# Side-chain swaps in a minibinder against fluoroacetyl-CoA thioesterase

The target was fluoroacetyl-CoA thioesterase, an enzyme that hydrolyzes fluoroacetyl-CoA.

Target sequence: MDFHLKVGMKAVVEHVVGEKDTAASFGSGGVLVYATPMMIGLMENASLKAVDPHLPEGYATVGIHLDVKHMAATPVGMKVRAEAELIEMEGKKLKFKIEAYDEKDKIGEGFHSRYIINKEKFIRATEEKANQS

Starting sequence of the 83-residue minibinder: GKEVFTFKNISLEEFVKIFNEFLAKEFEALLNGYVVSISIVVKEGSKGGSSEPSKDDSEAARPAEYFRKNATFEEFRITIEKQ

Here is the predicted structure of the unmutated complex.
Amino acid sequence: MDFHLKVGMKAVVEHVVGEKDTAASFGSGGVLVYATPMMIGLMENASLKAVDPHLPEGYATVGIHLDVKHMAATPVGMKVRAEAELIEMEGKKLKFKIEAYDEKDKIGEGFHSRYIINKEKFIRATEEKANQS
Amino acid sequence: GKEVFTFKNISLEEFVKIFNEFLAKEFEALLNGYVVSISIVVKEGSKGGSSEPSKDDSEAARPAEYFRKNATFEEFRITIEKQ
Repeated sequence: MDFHLKVGMKAVVEHVVGEKDTAASFGSGGVLVYATPMMIGLMENASLKAVDPHLPEGYATVGIHLDVKHMAATPVGMKVRAEAELIEMEGKKLKFKIEAYDEKDKIGEGFHSRYIINKEKFIRATEEKANQS
Repeated sequence: GKEVFTFKNISLEEFVKIFNEFLAKEFEALLNGYVVSISIVVKEGSKGGSSEPSKDDSEAARPAEYFRKNATFEEFRITIEKQ
């Protein structure tokens, strides 16, 4: 099956850090800084947007591996961006180089892998598993 | 120094709970100049058993939203270290 992907496909996503994006939303007081899970989510979103729009109808990707470093704090109100580039393909497995930046620094970097799925097959397999009690 | 926390063979619910429980530690680490490294490996069987992704894409990306709803994780590792 031709999935219409090639190495070098990339995307950039941006976000302004809000209070809901901070670790302090789970505790009181202190400096409000961008939470690691939110940075990772942005980087995953960039990876998804780099490839999923090119896939044939009925196909999508799901995350299977992530390895990232979060290296700098970002305050509320500052803009962040994530950049993802498809660097390797092996069958249905896709590997991305991912980076994140705020207005001053590189704040994160790493790798992310996604797997191409057929949406209908996934739904059917899930229903069959549920009926195997 | 270096702190490593490894969780193996956990559910999506456990993954979300653990990730949330470590937020304060990660916050303190970042403010003190440490690097927080996250490694996540999804269990292979999860690729075939996952439900369809949610059509309601809320703006906030949460840990559970990285992966399909019924994912299980072979490994979740959190490392905090000075670079």

The site combined a target strand, Val62 to His70, with a largely hydrophobic surface around target Phe26, Pro37 and Ile40. The binder's second strand paired with that strand, while its two helices covered the neighboring surface.

All structures and binding outcomes here were computed, and none came from an experiment. Each design was compared with the parent sequence, the best one up to that point. Residues belong to the binder unless labeled as the target's.

## 1. Leu30 and Leu31

Valine in place of Leu30, with phenylalanine in place of Leu31, was predicted to be damaging. In the first helix, Val30 kept target His70 but exchanged target Met71 for Ala72 and Ala73, while Phe31 remained peripheral. Arg68 also left target Val62. Neither swap could be blamed alone.

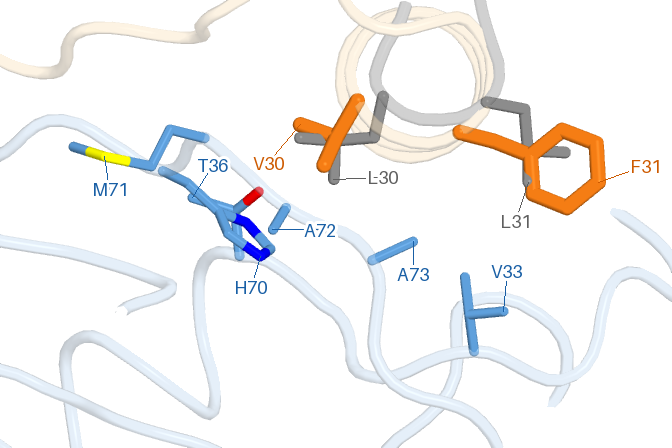
Val30 and Phe31 near target Val33, His70 and Met71, with old side chains gray, new ones orange and target residues blue. Only one of the repeated predictions is pictured each time, with dashes for its possible hydrogen bonds; the discussion ignores those that don't recur across predictions.

## 2. Phe19 and Leu30

Serine in place of Phe19 and tyrosine in place of Leu30 were computed to be strongly unfavorable. No reliable binding arrangement emerged. Phe19 had covered target Pro37 and Ile40 from the first helix, so a small polar replacement may have removed an anchor, though Tyr30 could also have crowded target His70 and Met71.

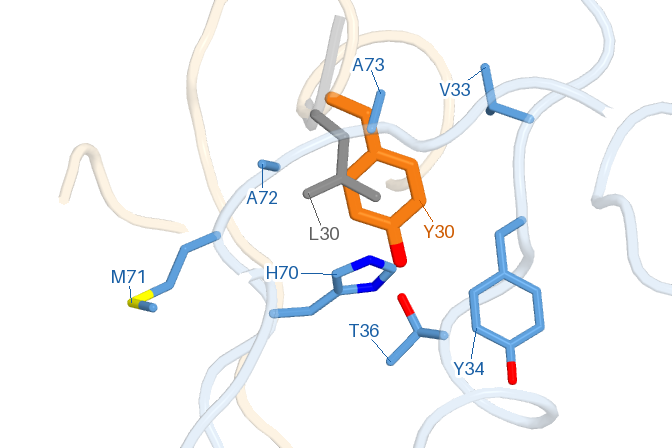
Tyrosine in place of Leu30, overlaid on the parent pose near target His70 and Met71.

## 3. Leu31 and Tyr34

Proline in place of Leu31, alongside phenylalanine in place of Tyr34, was predicted to be severely damaging. The binder could not be placed with confidence. Both original residues only grazed the target, so proline distorting the first helix seemed a likelier cause than lost contacts, although the loop swap was not tested separately.

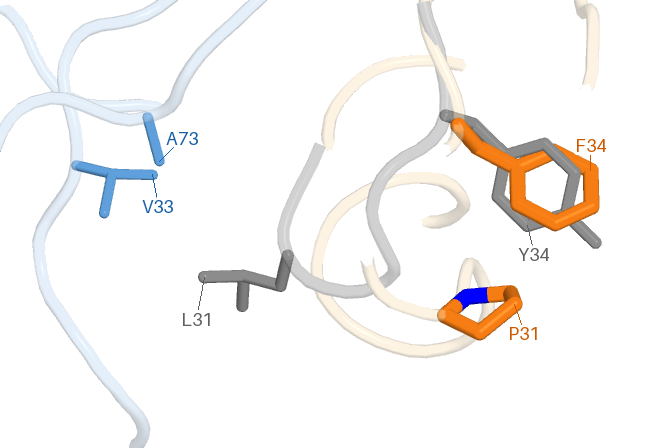
The Pro31 and Phe34 swaps, overlaid on the parent pose near target Val33 and Ala73.

## 4. Val35

Leucine in place of Val35 was computed to be unfavorable. Either side chain lay against target Lys69 and Met71 from the pairing strand. Gln83 gained a hydrogen bond to the backbone of target Met71 and Arg68 lost target Val62, which did not clearly explain the decline.

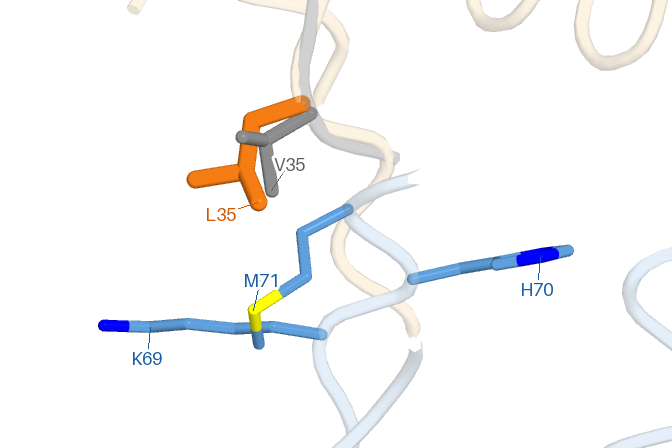
Leucine in place of Val35, beside target Lys69, His70 and Met71.

## 5. Phe67 and Gln83

Glutamine in place of Phe67 and isoleucine in place of Gln83 were predicted to be tolerated, without gain. Neither new loop residue held a steady contact, whereas Phe67 had rested on target Gly63. The binder also shifted, loosening Tyr66 and Arg68, which suggested some latitude in this region. The parent sequence stayed.

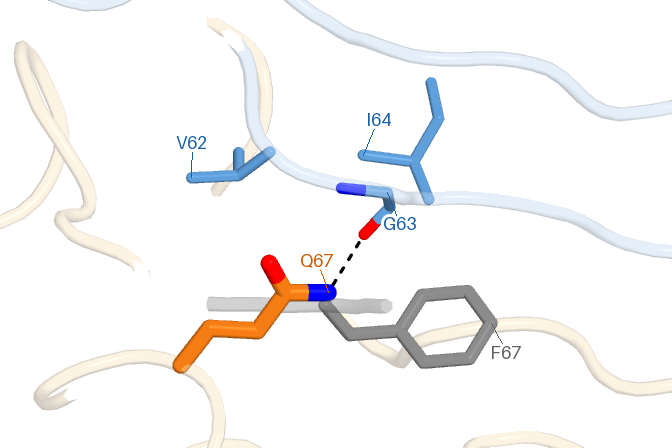
Glutamine in place of Phe67 near target Val62 to Ile64, with the parent overlaid on the new pose.

## 6. Glu26 and Val42

With glutamine in place of Glu26 and serine in place of Val42, the design was computed to be strongly unfavorable. The binder moved, and Gln26 in the first helix gained a hydrogen bond to the backbone of target Thr36. Ser42 preserved strand pairing with target Ile64 but lost valine's packing against it, a plausible though unisolated cause.

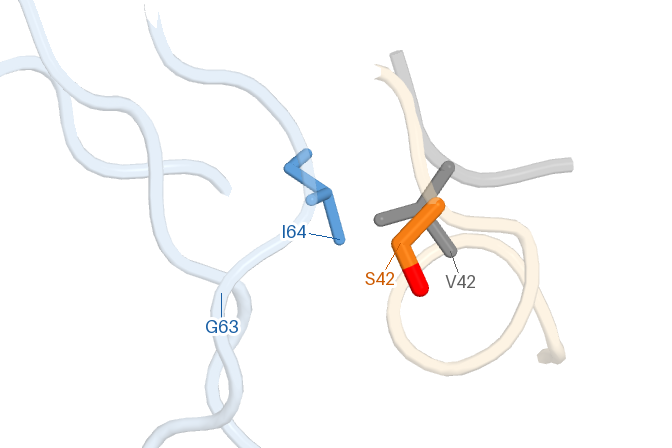
Serine in place of Val42, beside target Gly63 and Ile64.

## 7. Ile38

Valine in place of Ile38 was predicted to be tolerated but was not adopted. One carbon smaller and still β-branched, as suits a strand, it retained both the packing on target Ile40 and the backbone hydrogen bond with target Val68.

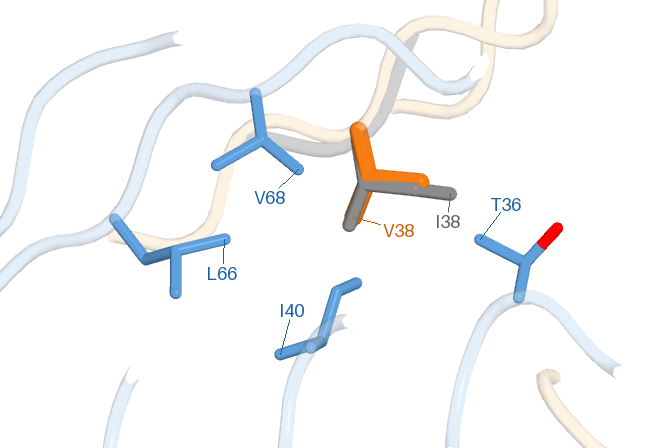
Valine in place of Ile38, near target Ile40 and Val68.

## 8. Ser50

Phenylalanine in place of Ser50 was computed to be neutral. The loop serine had only brushed target Phe122, whereas Phe50 lay along target Gly63 to Leu66 and His112, forming a backbone hydrogen bond with target Gly63. Phe67 lost its contact with that glycine, so one contact may have displaced another. The swap was not kept.

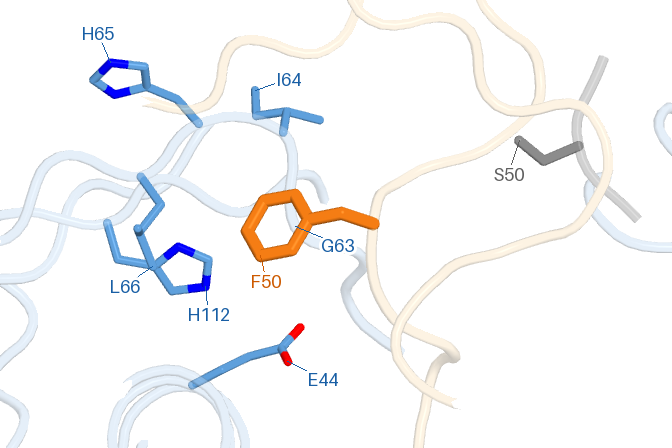
Phenylalanine in place of Ser50 near target Gly63, His65 and His112, with the parent overlaid on the new pose.

## 9. Glu59

Proline in place of Glu59 was predicted to be highly advantageous and entered the parent sequence. Glutamate had made no stable contact, but proline settled against target Pro37 and Met38. Its nonpolar ring probably suited this patch and may have steadied the start of the second helix. Tyr66 also gained a hydrogen bond to target Asn45 and contact with target Leu48.

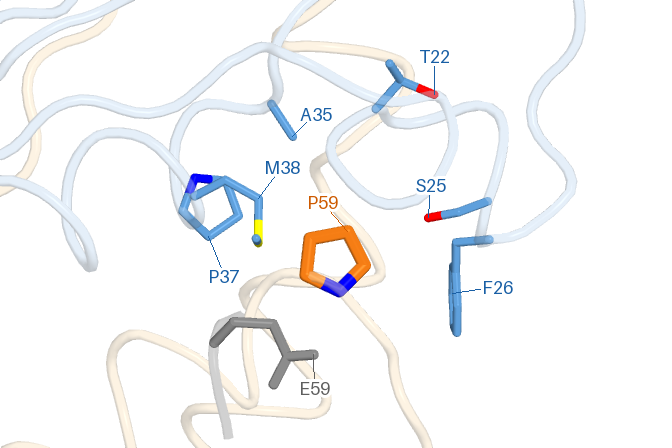
Proline in place of Glu59 near target Pro37 and Met38, with the parent overlaid on the new pose.

## 10. Leu30

Proline in place of Leu30 was predicted to be severely damaging. Position 30 lost target Met71 and the binder shifted, separating Leu23 from target Phe26, and Phe27 from target Val31 and Val33. Lacking a backbone amide hydrogen, proline probably disturbed the helix carrying these side chains.

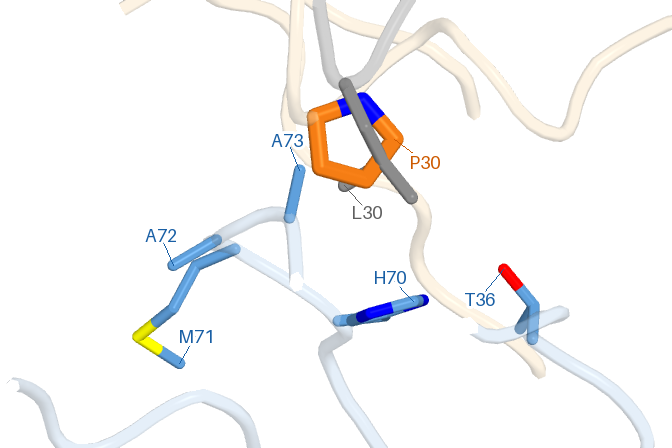
Proline in place of Leu30, near target His70 to Ala73.

## 11. Leu23 and Arg62

Histidine in place of Leu23, combined with alanine in place of Arg62, was computed to be strongly unfavorable. In a shifted pose, the more polar His23 kept target Phe26 but lost target Pro37. In the second helix, Ala62 gave up target Met38, and Pro59 left target Pro37 and Met38. Either swap could have uncovered this hydrophobic patch.

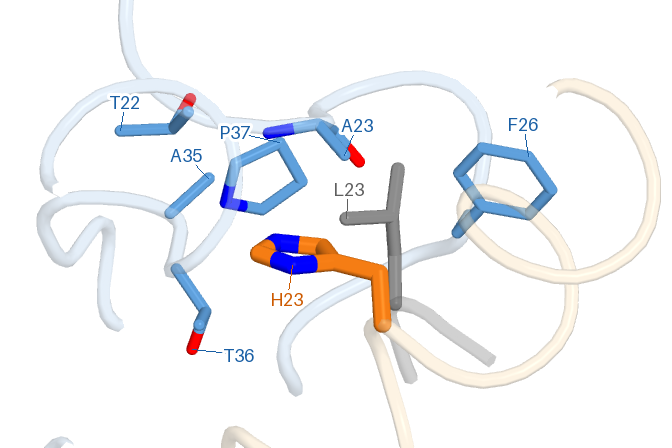
Histidine in place of Leu23, near target Ala23, Phe26 and Pro37.

## 12. Val35

Leucine in place of Val35, now alongside Pro59, was predicted to be tolerated and was not retained. Contacts with target Lys69 and Met71 again persisted, while Phe27 gained target Thr22, Ala23 and Ala35. The swap's cost apparently depended on the surrounding sequence.

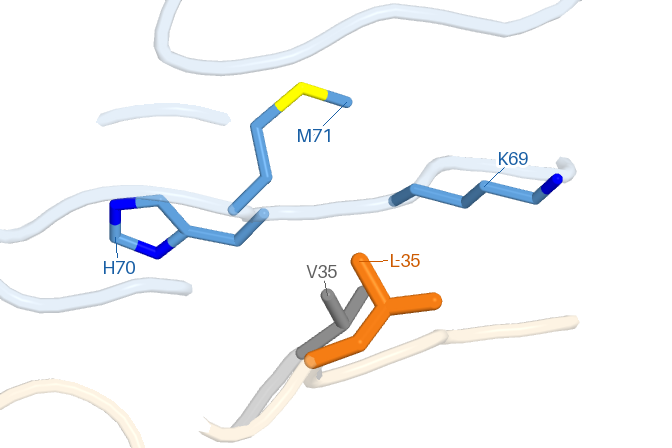
Leucine in place of Val35, next to target Lys69 and Met71.

## 13. Ser39 and Pro63

Lysine in place of Ser39 and leucine in place of Pro63 were computed to be favorable, and both were carried forward. Strand position 39 remained marginal. Leu63 covered target Pro37 and Ile40 as proline had, perhaps while making the second helix more regular. Nearby, Asp57 formed a salt bridge with target Lys20, and Arg62 hydrogen-bonded to that lysine's backbone. The credit belonged to the pair.

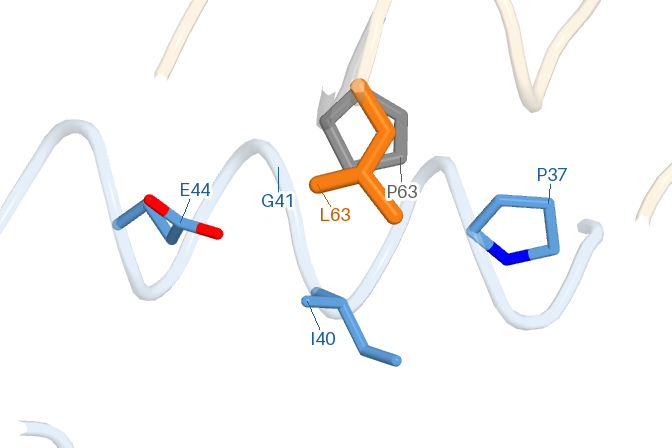
Leucine in place of Pro63, near target Pro37 and Ile40.

## 14. Phe27 and Arg68

Alanine in place of Phe27, with proline in place of Arg68, was predicted to be advantageous, and both joined the parent sequence. Ala27 surrendered most of the ring's contacts, yet Asn20 and Leu23 now reached target Phe26, and Leu31 reached target Val33. Less bulk may have let the first helix seat better. Alternatively, Pro68, which kept contact with target Val62, may have stiffened its loop.

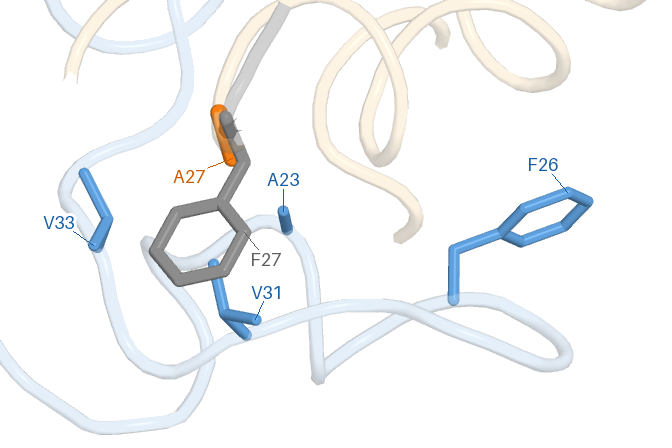
Alanine in place of Phe27, near target Phe26, Val31 and Val33.

## 15. Leu23 and Phe67

Tyrosine in place of Leu23 and leucine in place of Phe67 were computed to be unfavorable. Tyr23 retained leucine's partners, but Asn20 lost target Phe26, possibly through crowding by the ring. The smaller Leu67 kept target Gly63 and lost target Glu44. Either change could have contributed.

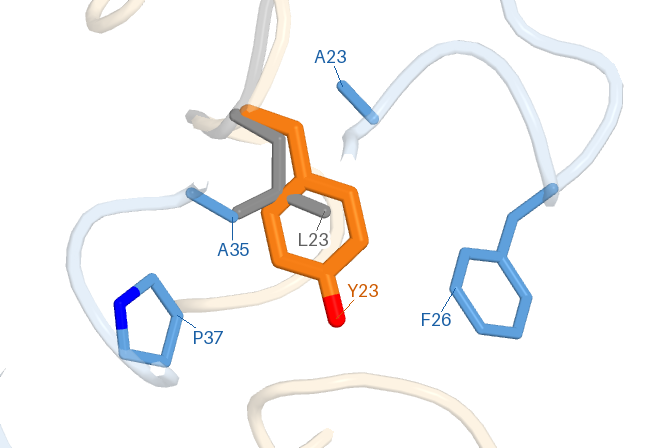
Tyrosine in place of Leu23, near target Ala23, Phe26 and Pro37.

## 16. Val35 and Ala60

Threonine in place of Val35, with serine in place of Ala60, was predicted to be tolerated, leaving the parent sequence unchanged. Thr35, shaped like valine but more polar, held target Lys69 and lost target Met71. Position 60 still only skimmed target Pro37.

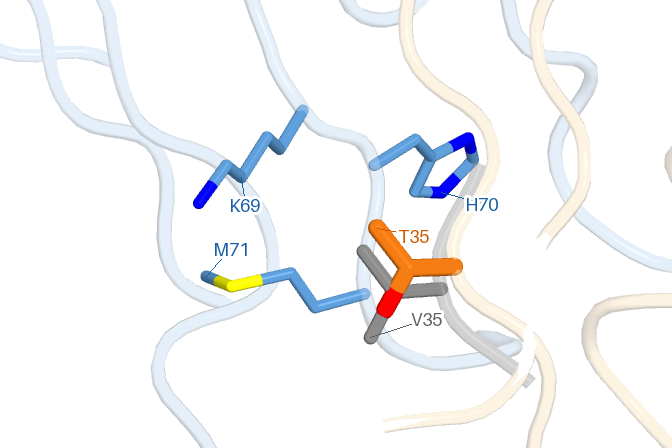
Threonine in place of Val35, beside target Lys69 and Met71.

## The best design and what the predictions favored

Design 14 was best overall, with far better predicted binding than the start and a confidently modeled interface. It carried Ala27, Lys39, Pro59, Leu63 and Pro68.

Final sequence: GKEVFTFKNISLEEFVKIFNEFLAKEAEALLNGYVVSIKIVVKEGSKGGSSEPSKDDSPAARLAEYFPKNATFEEFRITIEKQ

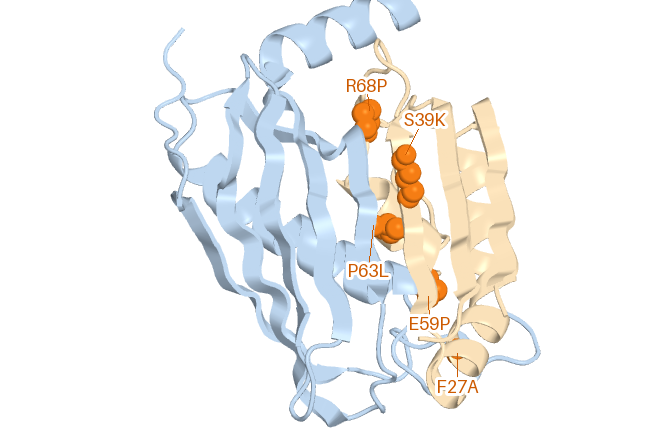
The final complex, with the target pale blue, the binder pale orange and side chains that differ from the start as orange spheres.

The predictions favored a binder strand whose Val36, Ile38, Ile40 and Val42 paired with the backbone of target His70, Val68, Leu66 and Ile64. Nonpolar β-branched residues suited this strand, with valine also accepted at 38. Enlarging Val35 brought no benefit.

They also favored nonpolar cover around target Pro37, Met38 and Ile40, supplied by Phe19, Leu23, Leu63 and Pro59, the only swap shown to help alone. Leucine was preferred at 30, against target His70 and Met71. At the edges, Asp57 and Arg62 complemented the charges of target Lys20 and Asp21, while Tyr66 lay against target Gly41, Glu44 and Asn45. A small residue at 27 was favored together with Pro68.

The clearest thing to avoid was proline late in the first helix. Polar replacements at 19, 23 and 42 also appeared costly, though each came with a second swap. Extra contacts alone, as at position 50, did not ensure stronger predicted binding.